# Tuning a minibinder against a Kordia intein

The target was an intein from Kordia.

Target sequence: MKKIYLILIFAFSILFSNAQQKKEIVFLFEDGKDALIENTNEYIYAINREHHFRYRKKDDKKTIVNYASIKNNIFTYETFLKLNKGKKFPDFFSEYTFLIYQKKNESSGFLIEVEKIWLVEEKIID

Starting binder sequence: MLEKILELIKENNLSLFIKGKISEEVLEEIIETFKEKIDEDDDIEEEIIIKGVKFKFRKKNGYFVFEDEKDNLAILRPKKQ

Folding the sequences together gives this model.
Amino acid sequence: MKKIYLILIFAFSILFSNAQQKKEIVFLFEDGKDALIENTNEYIYAINREHHFRYRKKDDKKTIVNYASIKNNIFTYETFLKLNKGKKFPDFFSEYTFLIYQKKNESSGFLIEVEKIWLVEEKIID
Amino acid sequence: MLEKILELIKENNLSLFIKGKISEEVLEEIIETFKEKIDEDDDIEEEIIIKGVKFKFRKKNGYFVFEDEKDNLAILRPKKQ
Repeated sequence: MKKIYLILIFAFSILFSNAQQKKEIVFLFEDGKDALIENTNEYIYAINREHHFRYRKKDDKKTIVNYASIKNNIFTYETFLKLNKGKKFPDFFSEYTFLIYQKKNESSGFLIEVEKIWLVEEKIID
Repeated sequence: MLEKILELIKENNLSLFIKGKISEEVLEEIIETFKEKIDEDDDIEEEIIIKGVKFKFRKKNGYFVFEDEKDNLAILRPKKQ
């Protein structure tokens, strides 16, 4: 087996292993306090209008769930940061799967898997 | 290129997210549009042409969104006070 294929297989395996072990963090979306930016191919959720997350429509990772099924994974952004006190910012974000809960009725809503994106002010990234 | 964009962000006190390929020349015009529209209260949705590139421009919830036909995207807002 060629060395380059072994490196690619190993890197791919690491990515899958991390996904299987990632803890889920759910943020409740509240229109007004939070903002939704609807684009052609993605949604941008702005938690507290400060912390940005992207849902790419092609990923098709939006489901309807009962609030009770996710209530134990609910964080505010502030409590999520406190949970990770002592870890290297922003590296610890890679340990988690982020989800947005958008209420539809009293007991259910959309659960949407999202990825953290960074505006320049949130961190200096190319 | 990147150094110039960071300078523009700092000079204009804004936050910026870019997806895809948007040239420095186009981005400068996008920033100028942001500056012209920042004080308007009303939501905006219009088409604009910048250096031959057609953008759908939207202002909503304090965000300025520029989306072209090739899935390139620029999102701007004033820096949080």

All structures and effects on binding described here were computed rather than measured, and each verdict reflects how a prediction model judged the interface.

## 1. L6I and D71E

The binder's Leu6, in helix 1, had no steady contact with the target. Its Asp71, in strand 5, hydrogen-bonded to target Asn41 and lay near the like charge of target Glu42. The pair of mutations was predicted to diminish binding severely. The mutant could not be placed reliably on the target, and neither change could be singled out as the cause.

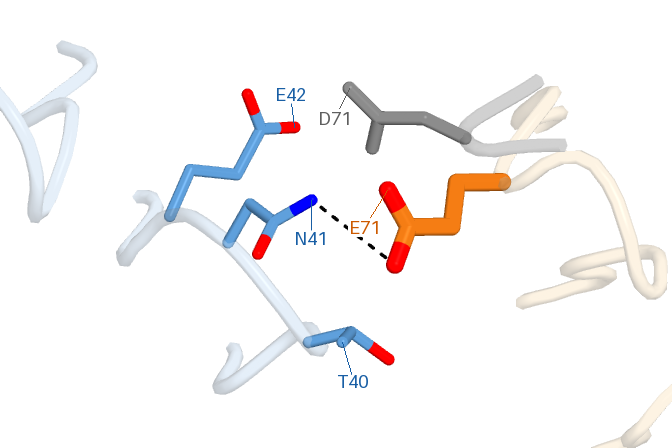
D71E beside target Thr40, Asn41 and Glu42, with the old side chain gray, the new one orange and target residues blue. Throughout, dashed lines are the polar contacts of just the one model drawn; the text counts only contacts that most of the models share.

## 2. E67Y and K79E

In binder strand 4, Glu67 rested against target Thr40 and hydrogen-bonded to its side chain and backbone. The binder's loop residue Lys79 only grazed target Glu121. This mutant was computed to be highly unfavorable and had no dependable binding geometry. Loss of the Thr40 bonds was a plausible cause, although the charge reversal near Glu121 may also have contributed.

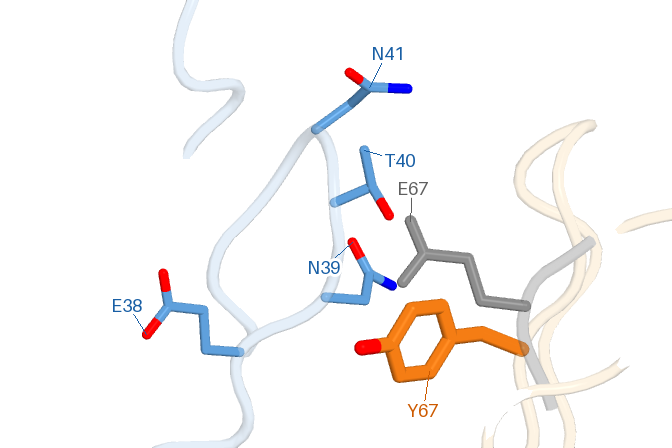
E67Y with target residues Glu38 to Asn41.

## 3. Y63W and E67M

Binder Tyr63, in strand 4, lay against target Ile37, Ala46 and His52 and hydrogen-bonded to His52 and the backbone of target Arg49. It was replaced together with Glu67, the partner of target Thr40. A large destabilization of the complex was predicted, with no convincing bound arrangement. Probably neither new side chain could reproduce the old hydrogen bonds, but their effects were not separated.

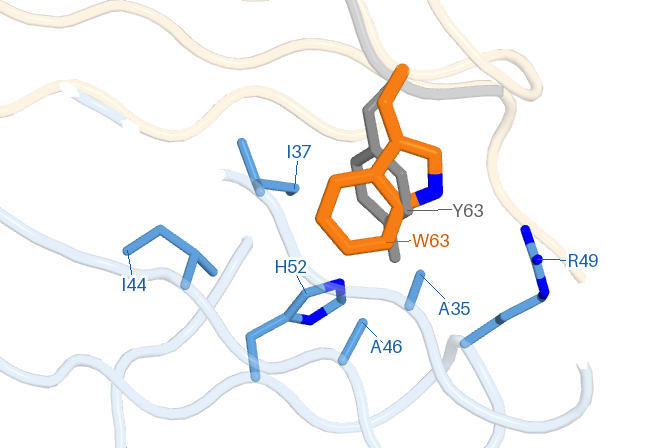
Y63W superimposed on the parent's pose, among target Ile37, Ala46, Arg49 and His52.

## 4. K19D

Lys19, in binder strand 1, leaned on target Glu42 and formed a salt bridge with it. Reversing its charge was predicted to boost binding, and this mutant became the parent.

Asp19 formed salt bridges with target Arg54 and Arg56, which apparently outweighed the repulsion from Glu42. Binder Leu16 also gained a backbone hydrogen bond to target Glu121. An existing salt bridge can thus be worth trading when the wider neighborhood suits the opposite charge.

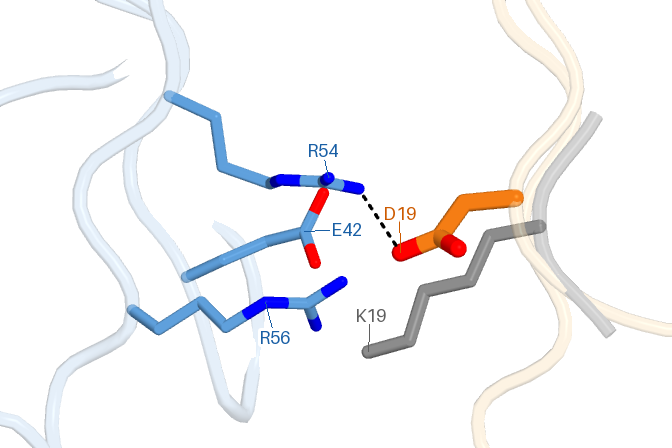
K19D with target Glu42, Arg54 and Arg56.

## 5. M1F and R58Y

The binder's terminal Met1 made no lasting contact, whereas its Arg58, in strand 3, hydrogen-bonded to target Asn39 and the backbone of target Glu38. The combination was computed to be unfavorable. Phe1 found no partner, Tyr58 bonded to target Thr40 instead, and the binder shifted on the surface. The arginine may have helped to hold the original alignment.

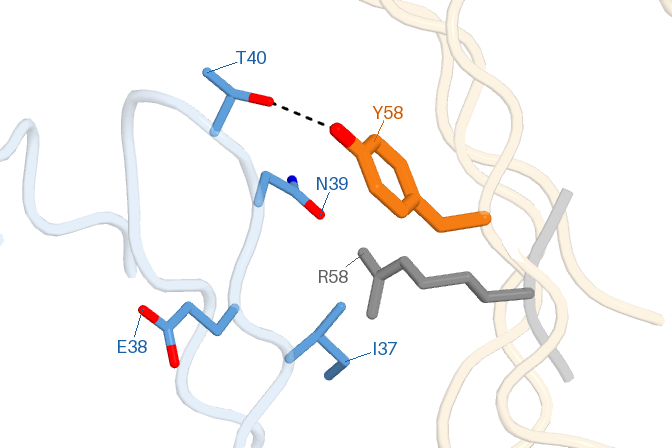
R58Y alongside target residues Ile37 to Thr40.

## 6. L14F and R77Q

Leu14, in binder strand 1, brushed target Glu121, and Arg77, in binder strand 5, hydrogen-bonded to the backbone of target Arg49. Changing them together was predicted to be very harmful. No trustworthy model of the complex emerged, so the contacts could not show which mutation was responsible.

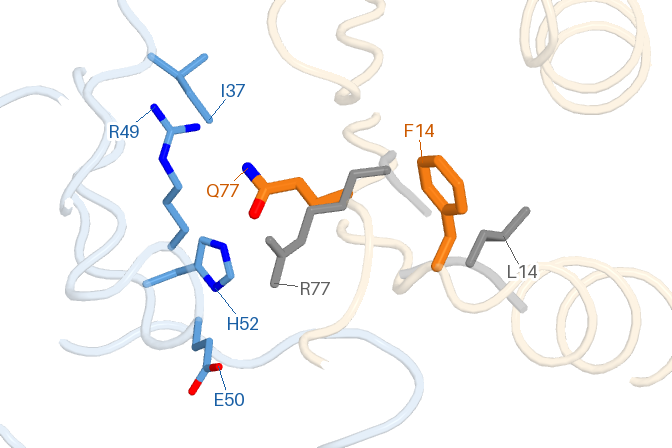
R77Q and L14F overlaid on the parent's pose, with target Ile37, Arg49, Glu50 and His52.

## 7. L6P and K56R

In the current parent, binder Leu6 touched target Val120, Glu121 and Ile124, while Lys56 in binder strand 3 had no regular partner. The mutations were predicted to be harmless, but brought no gain and were not kept. Pro6 gave up the leucine's contacts, and binder Arg56 only skimmed target Glu38 and Thr40. This suggested that packing from the start of the helix contributed little.

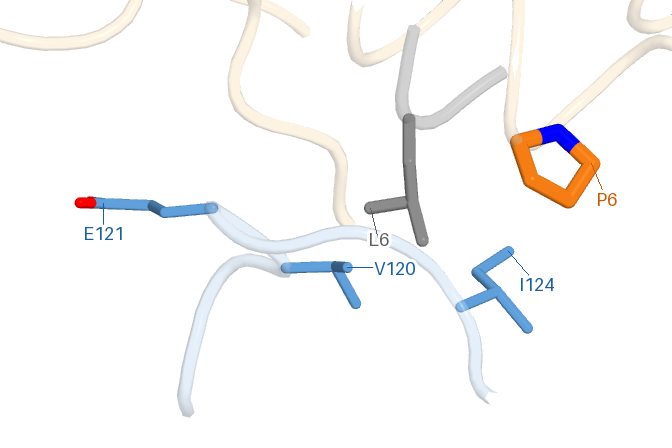
L6P with target Val120, Glu121 and Ile124.

## 8. R77W

Binder Arg77, which bonded to the backbone of target Arg49, was exchanged for tryptophan. Predicted binding diminished sharply. The indole settled against target His52 and Leu119, while hydrogen bonds from binder Tyr63 to target His52 and from binder Asn61 to target Arg49 disappeared. The bulky ring probably did its damage by disturbing these neighbors.

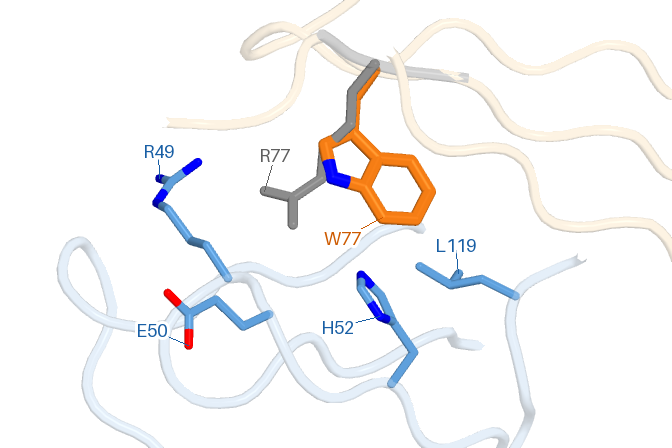
R77W among target Arg49, Glu50, His52 and Leu119.

## 9. F17Y and K79R

Phe17, in binder strand 1, sat against target Ile117, and binder Lys79 against target Glu121. This mutant was predicted to stabilize the complex greatly and replaced the parent.

Tyr17 hydrogen-bonded to target Glu42 and Arg54, and its ring contacted target Ile44, Ile117 and Leu119. Arg79 simply kept the lysine's contact. Tyrosine suits a site where a hydrophobic patch borders charged groups, since its ring and hydroxyl can serve each in turn. That offered a likely explanation, although F17Y was never tested alone.

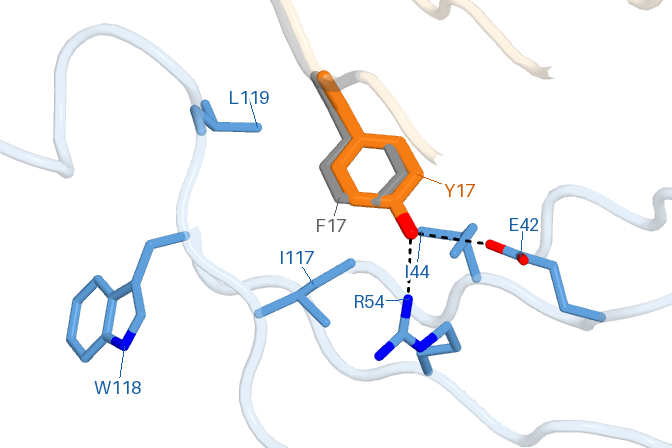
F17Y surrounded by target Glu42, Ile44, Arg54, Ile117 and Leu119.

## 10. I9L

Ile9, in binder helix 1, contacted target Val120 and Glu121. Its replacement by leucine was computed to be neutral, and the parent was retained. Leu9 still reached Val120, so the exact branching of the side chain seemed unimportant.

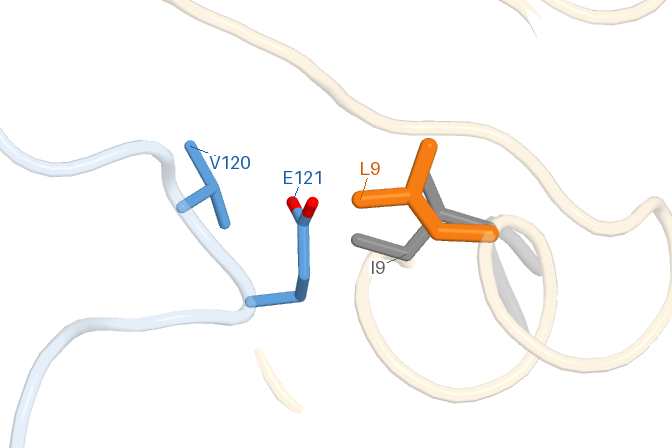
I9L next to target Val120 and Glu121.

## 11. L6F and L14H

At this stage binder Leu6 and Leu14 made only glancing contacts, with target Val120 and Glu121 respectively. The double mutant was predicted to destabilize the complex strongly and yielded no reliable pose. Such light contacts did not explain so large an effect. The new rings might have crowded the interface or upset the binder's own packing.

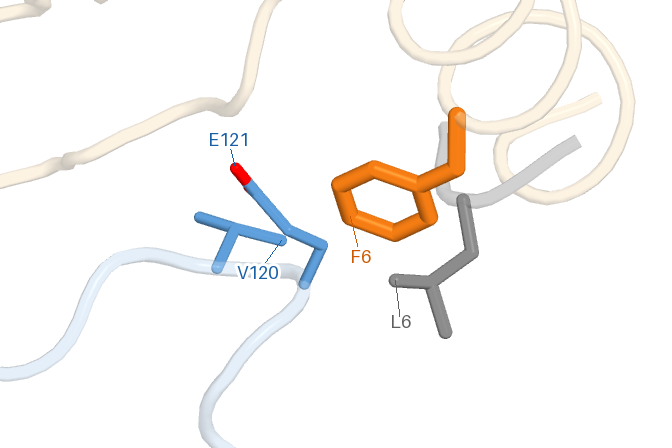
L6F placed on the parent's pose, near target Val120 and Glu121.

## 12. N61F and R77K

Asn61, in a binder loop, touched target Ala35, hydrogen-bonded to the backbone of target Leu36, and used its own backbone to bond to target Arg49. Binder Arg77 bonded to the Arg49 backbone. Predicted binding was essentially unchanged, and the mutant was set aside. Lys77 preserved the arginine's bond, while Phe61 lay against Ala35 and Arg49, perhaps making up in packing what it lost in hydrogen bonding.

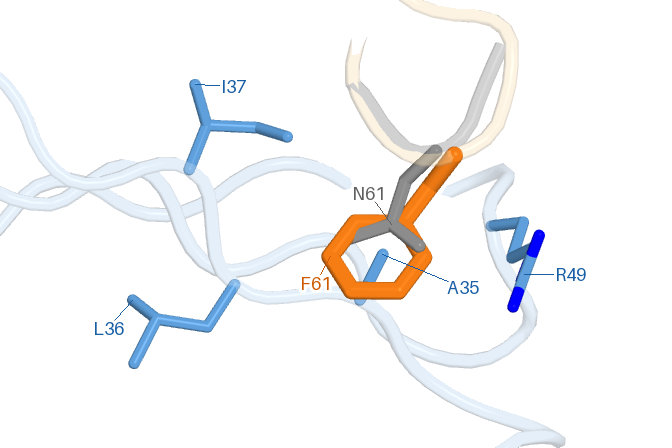
N61F with target Ala35, Leu36, Ile37 and Arg49.

## 13. K10R

Lys10, in binder helix 1, had no persistent contact with the target. Arginine was predicted to be harmless there but was not adopted. It found no partner either, as might be expected of a conservative change outside the interface.

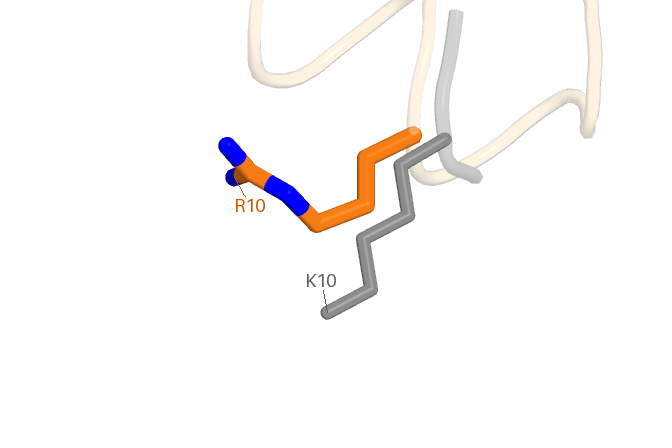
K10R, with no target residue near enough to be drawn.

## 14. I18T

Ile18 lay between Tyr17 and Asp19 in binder strand 1 and made no steady target contact in this parent. Threonine was computed to be unfavorable. It came only lightly against target Val120 and Lys123, and binder Tyr17 lost its hydrogen bond to target Glu42. The isoleucine may have acted indirectly, by keeping its strand in position.

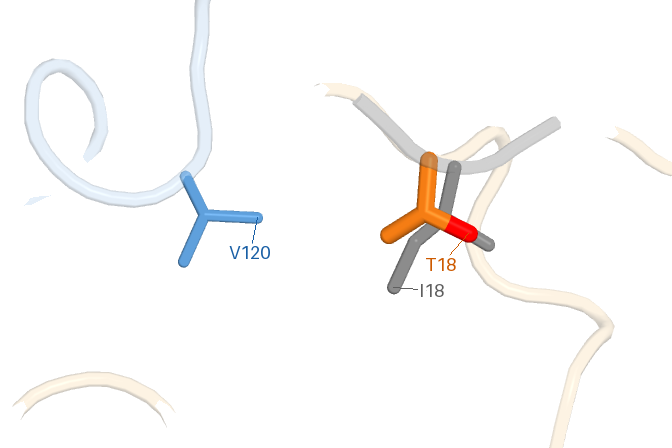
I18T near target Val120.

## 15. R58V

Valine replaced binder Arg58, the hydrogen-bond partner of target Asn39 and the Glu38 backbone. This single mutation was predicted to diminish binding greatly. Val58 no longer engaged the target, and binder Asn61, Tyr63 and Asp71 all lost some packing. A long hydrogen-bond donor appeared necessary here, consistent with the earlier mutant carrying R58Y.

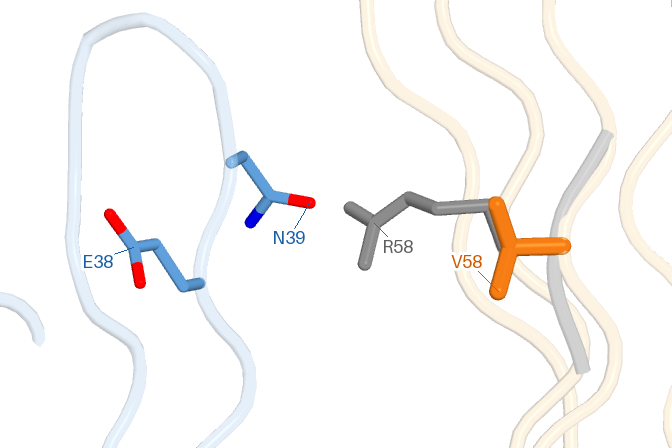
R58V opposite target Glu38 and Asn39.

## 16. E67K

The charge of binder Glu67, which held the side chain and backbone of target Thr40, was reversed. The computed effect was strongly unfavorable. Lys67 made only marginal contact with target Thr40 and Asn41, and binder Asp71 lost its packing against Thr40. Lysine's ammonium group cannot accept hydrogen bonds, and the missing carboxylate could also have hurt the mutants carrying E67Y and E67M.

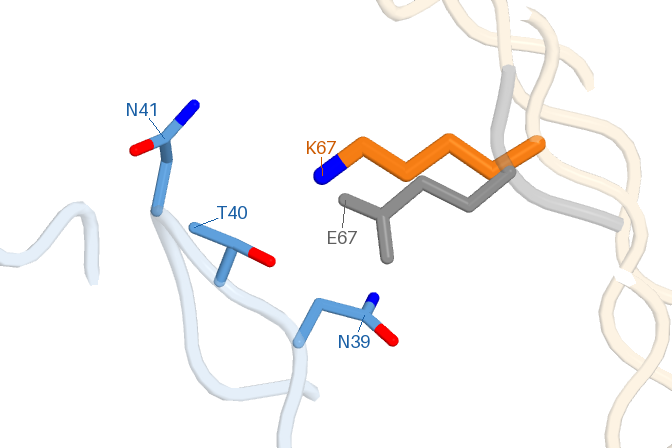
E67K facing target Asn39, Thr40 and Asn41.

## 17. R77L

Binder Arg77, still bonded to the backbone of target Arg49, was changed to leucine. The mutation was predicted to be harmless, and the parent stayed in place. Leu77 lost that bond and just reached target His52 and Leu119, while binder Asn61 gained a hydrogen bond to Arg49. The arginine's bond therefore seemed dispensable, which supported bulk as the problem with tryptophan.

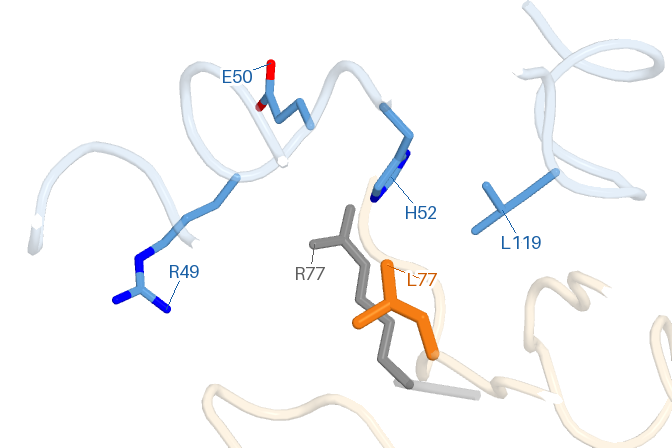
R77L among target Arg49, Glu50, His52 and Leu119.

## 18. L14A and N61F

Binder Leu14 grazed target Glu121, while binder Asn61 engaged target Ala35, Leu36 and Arg49. Together the mutations were predicted to be helpful, and both were kept.

Ala14 lightly touched target Val120, and Phe61 again rested on Ala35 and Arg49. Because N61F had been neutral alongside R77K, the smaller residue at binder position 14 may have mattered. Neither mutation was tested alone, however, and the contacts gave no clear explanation.

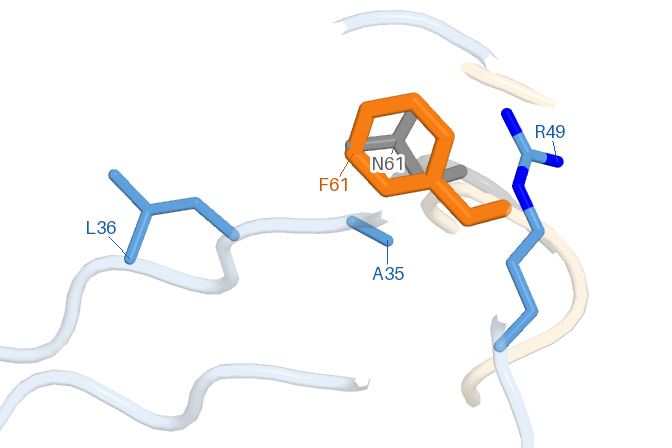
N61F against target Ala35, Leu36 and Arg49.

## The final design

The best design was mutant 18, which carried L14A, F17Y, K19D, N61F and K79R. It was predicted to bind far better than the starting design, and its interface was modelled with confidence.

Final binder sequence: MLEKILELIKENNASLYIDGKISEEVLEEIIETFKEKIDEDDDIEEEIIIKGVKFKFRKKFGYFVFEDEKDNLAILRPRKQ

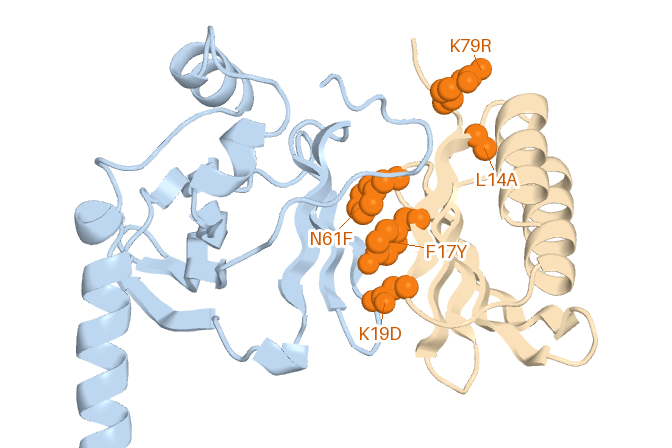
The final complex, with the target pale blue, the binder pale orange and the side chains that differ from the start as orange spheres.

## What the target favored

Along binder strand 1, the predictions favored a backbone hydrogen bond between Leu16 and target Val120, followed by side chains matched to a mixed surface. Tyrosine at position 17 covered target Ile44, Ile117 and Leu119 while bonding to target Glu42 and Arg54. Aspartate was preferred to lysine at position 19, where it paired with target Arg56 in the final model. Between them, isoleucine fared better than threonine.

On binder strands 3 and 4, the predictions favored a long donor, Arg58, for target Glu38 and Asn39, and a carboxylate, Glu67, for target Thr40. Every mutant that replaced either was computed to be unfavorable. Binder Tyr63, set against target Ile37, Ala46 and His52, also seemed worth keeping, although it was changed only together with Glu67.

The binder's periphery was more forgiving, accepting leucine at 9, arginine at 10, phenylalanine at 61, and lysine or leucine at 77. The predictions argued against tryptophan at 77 and, less certainly because the evidence came from double mutants, against aromatic rings at 14, where the best design carried alanine.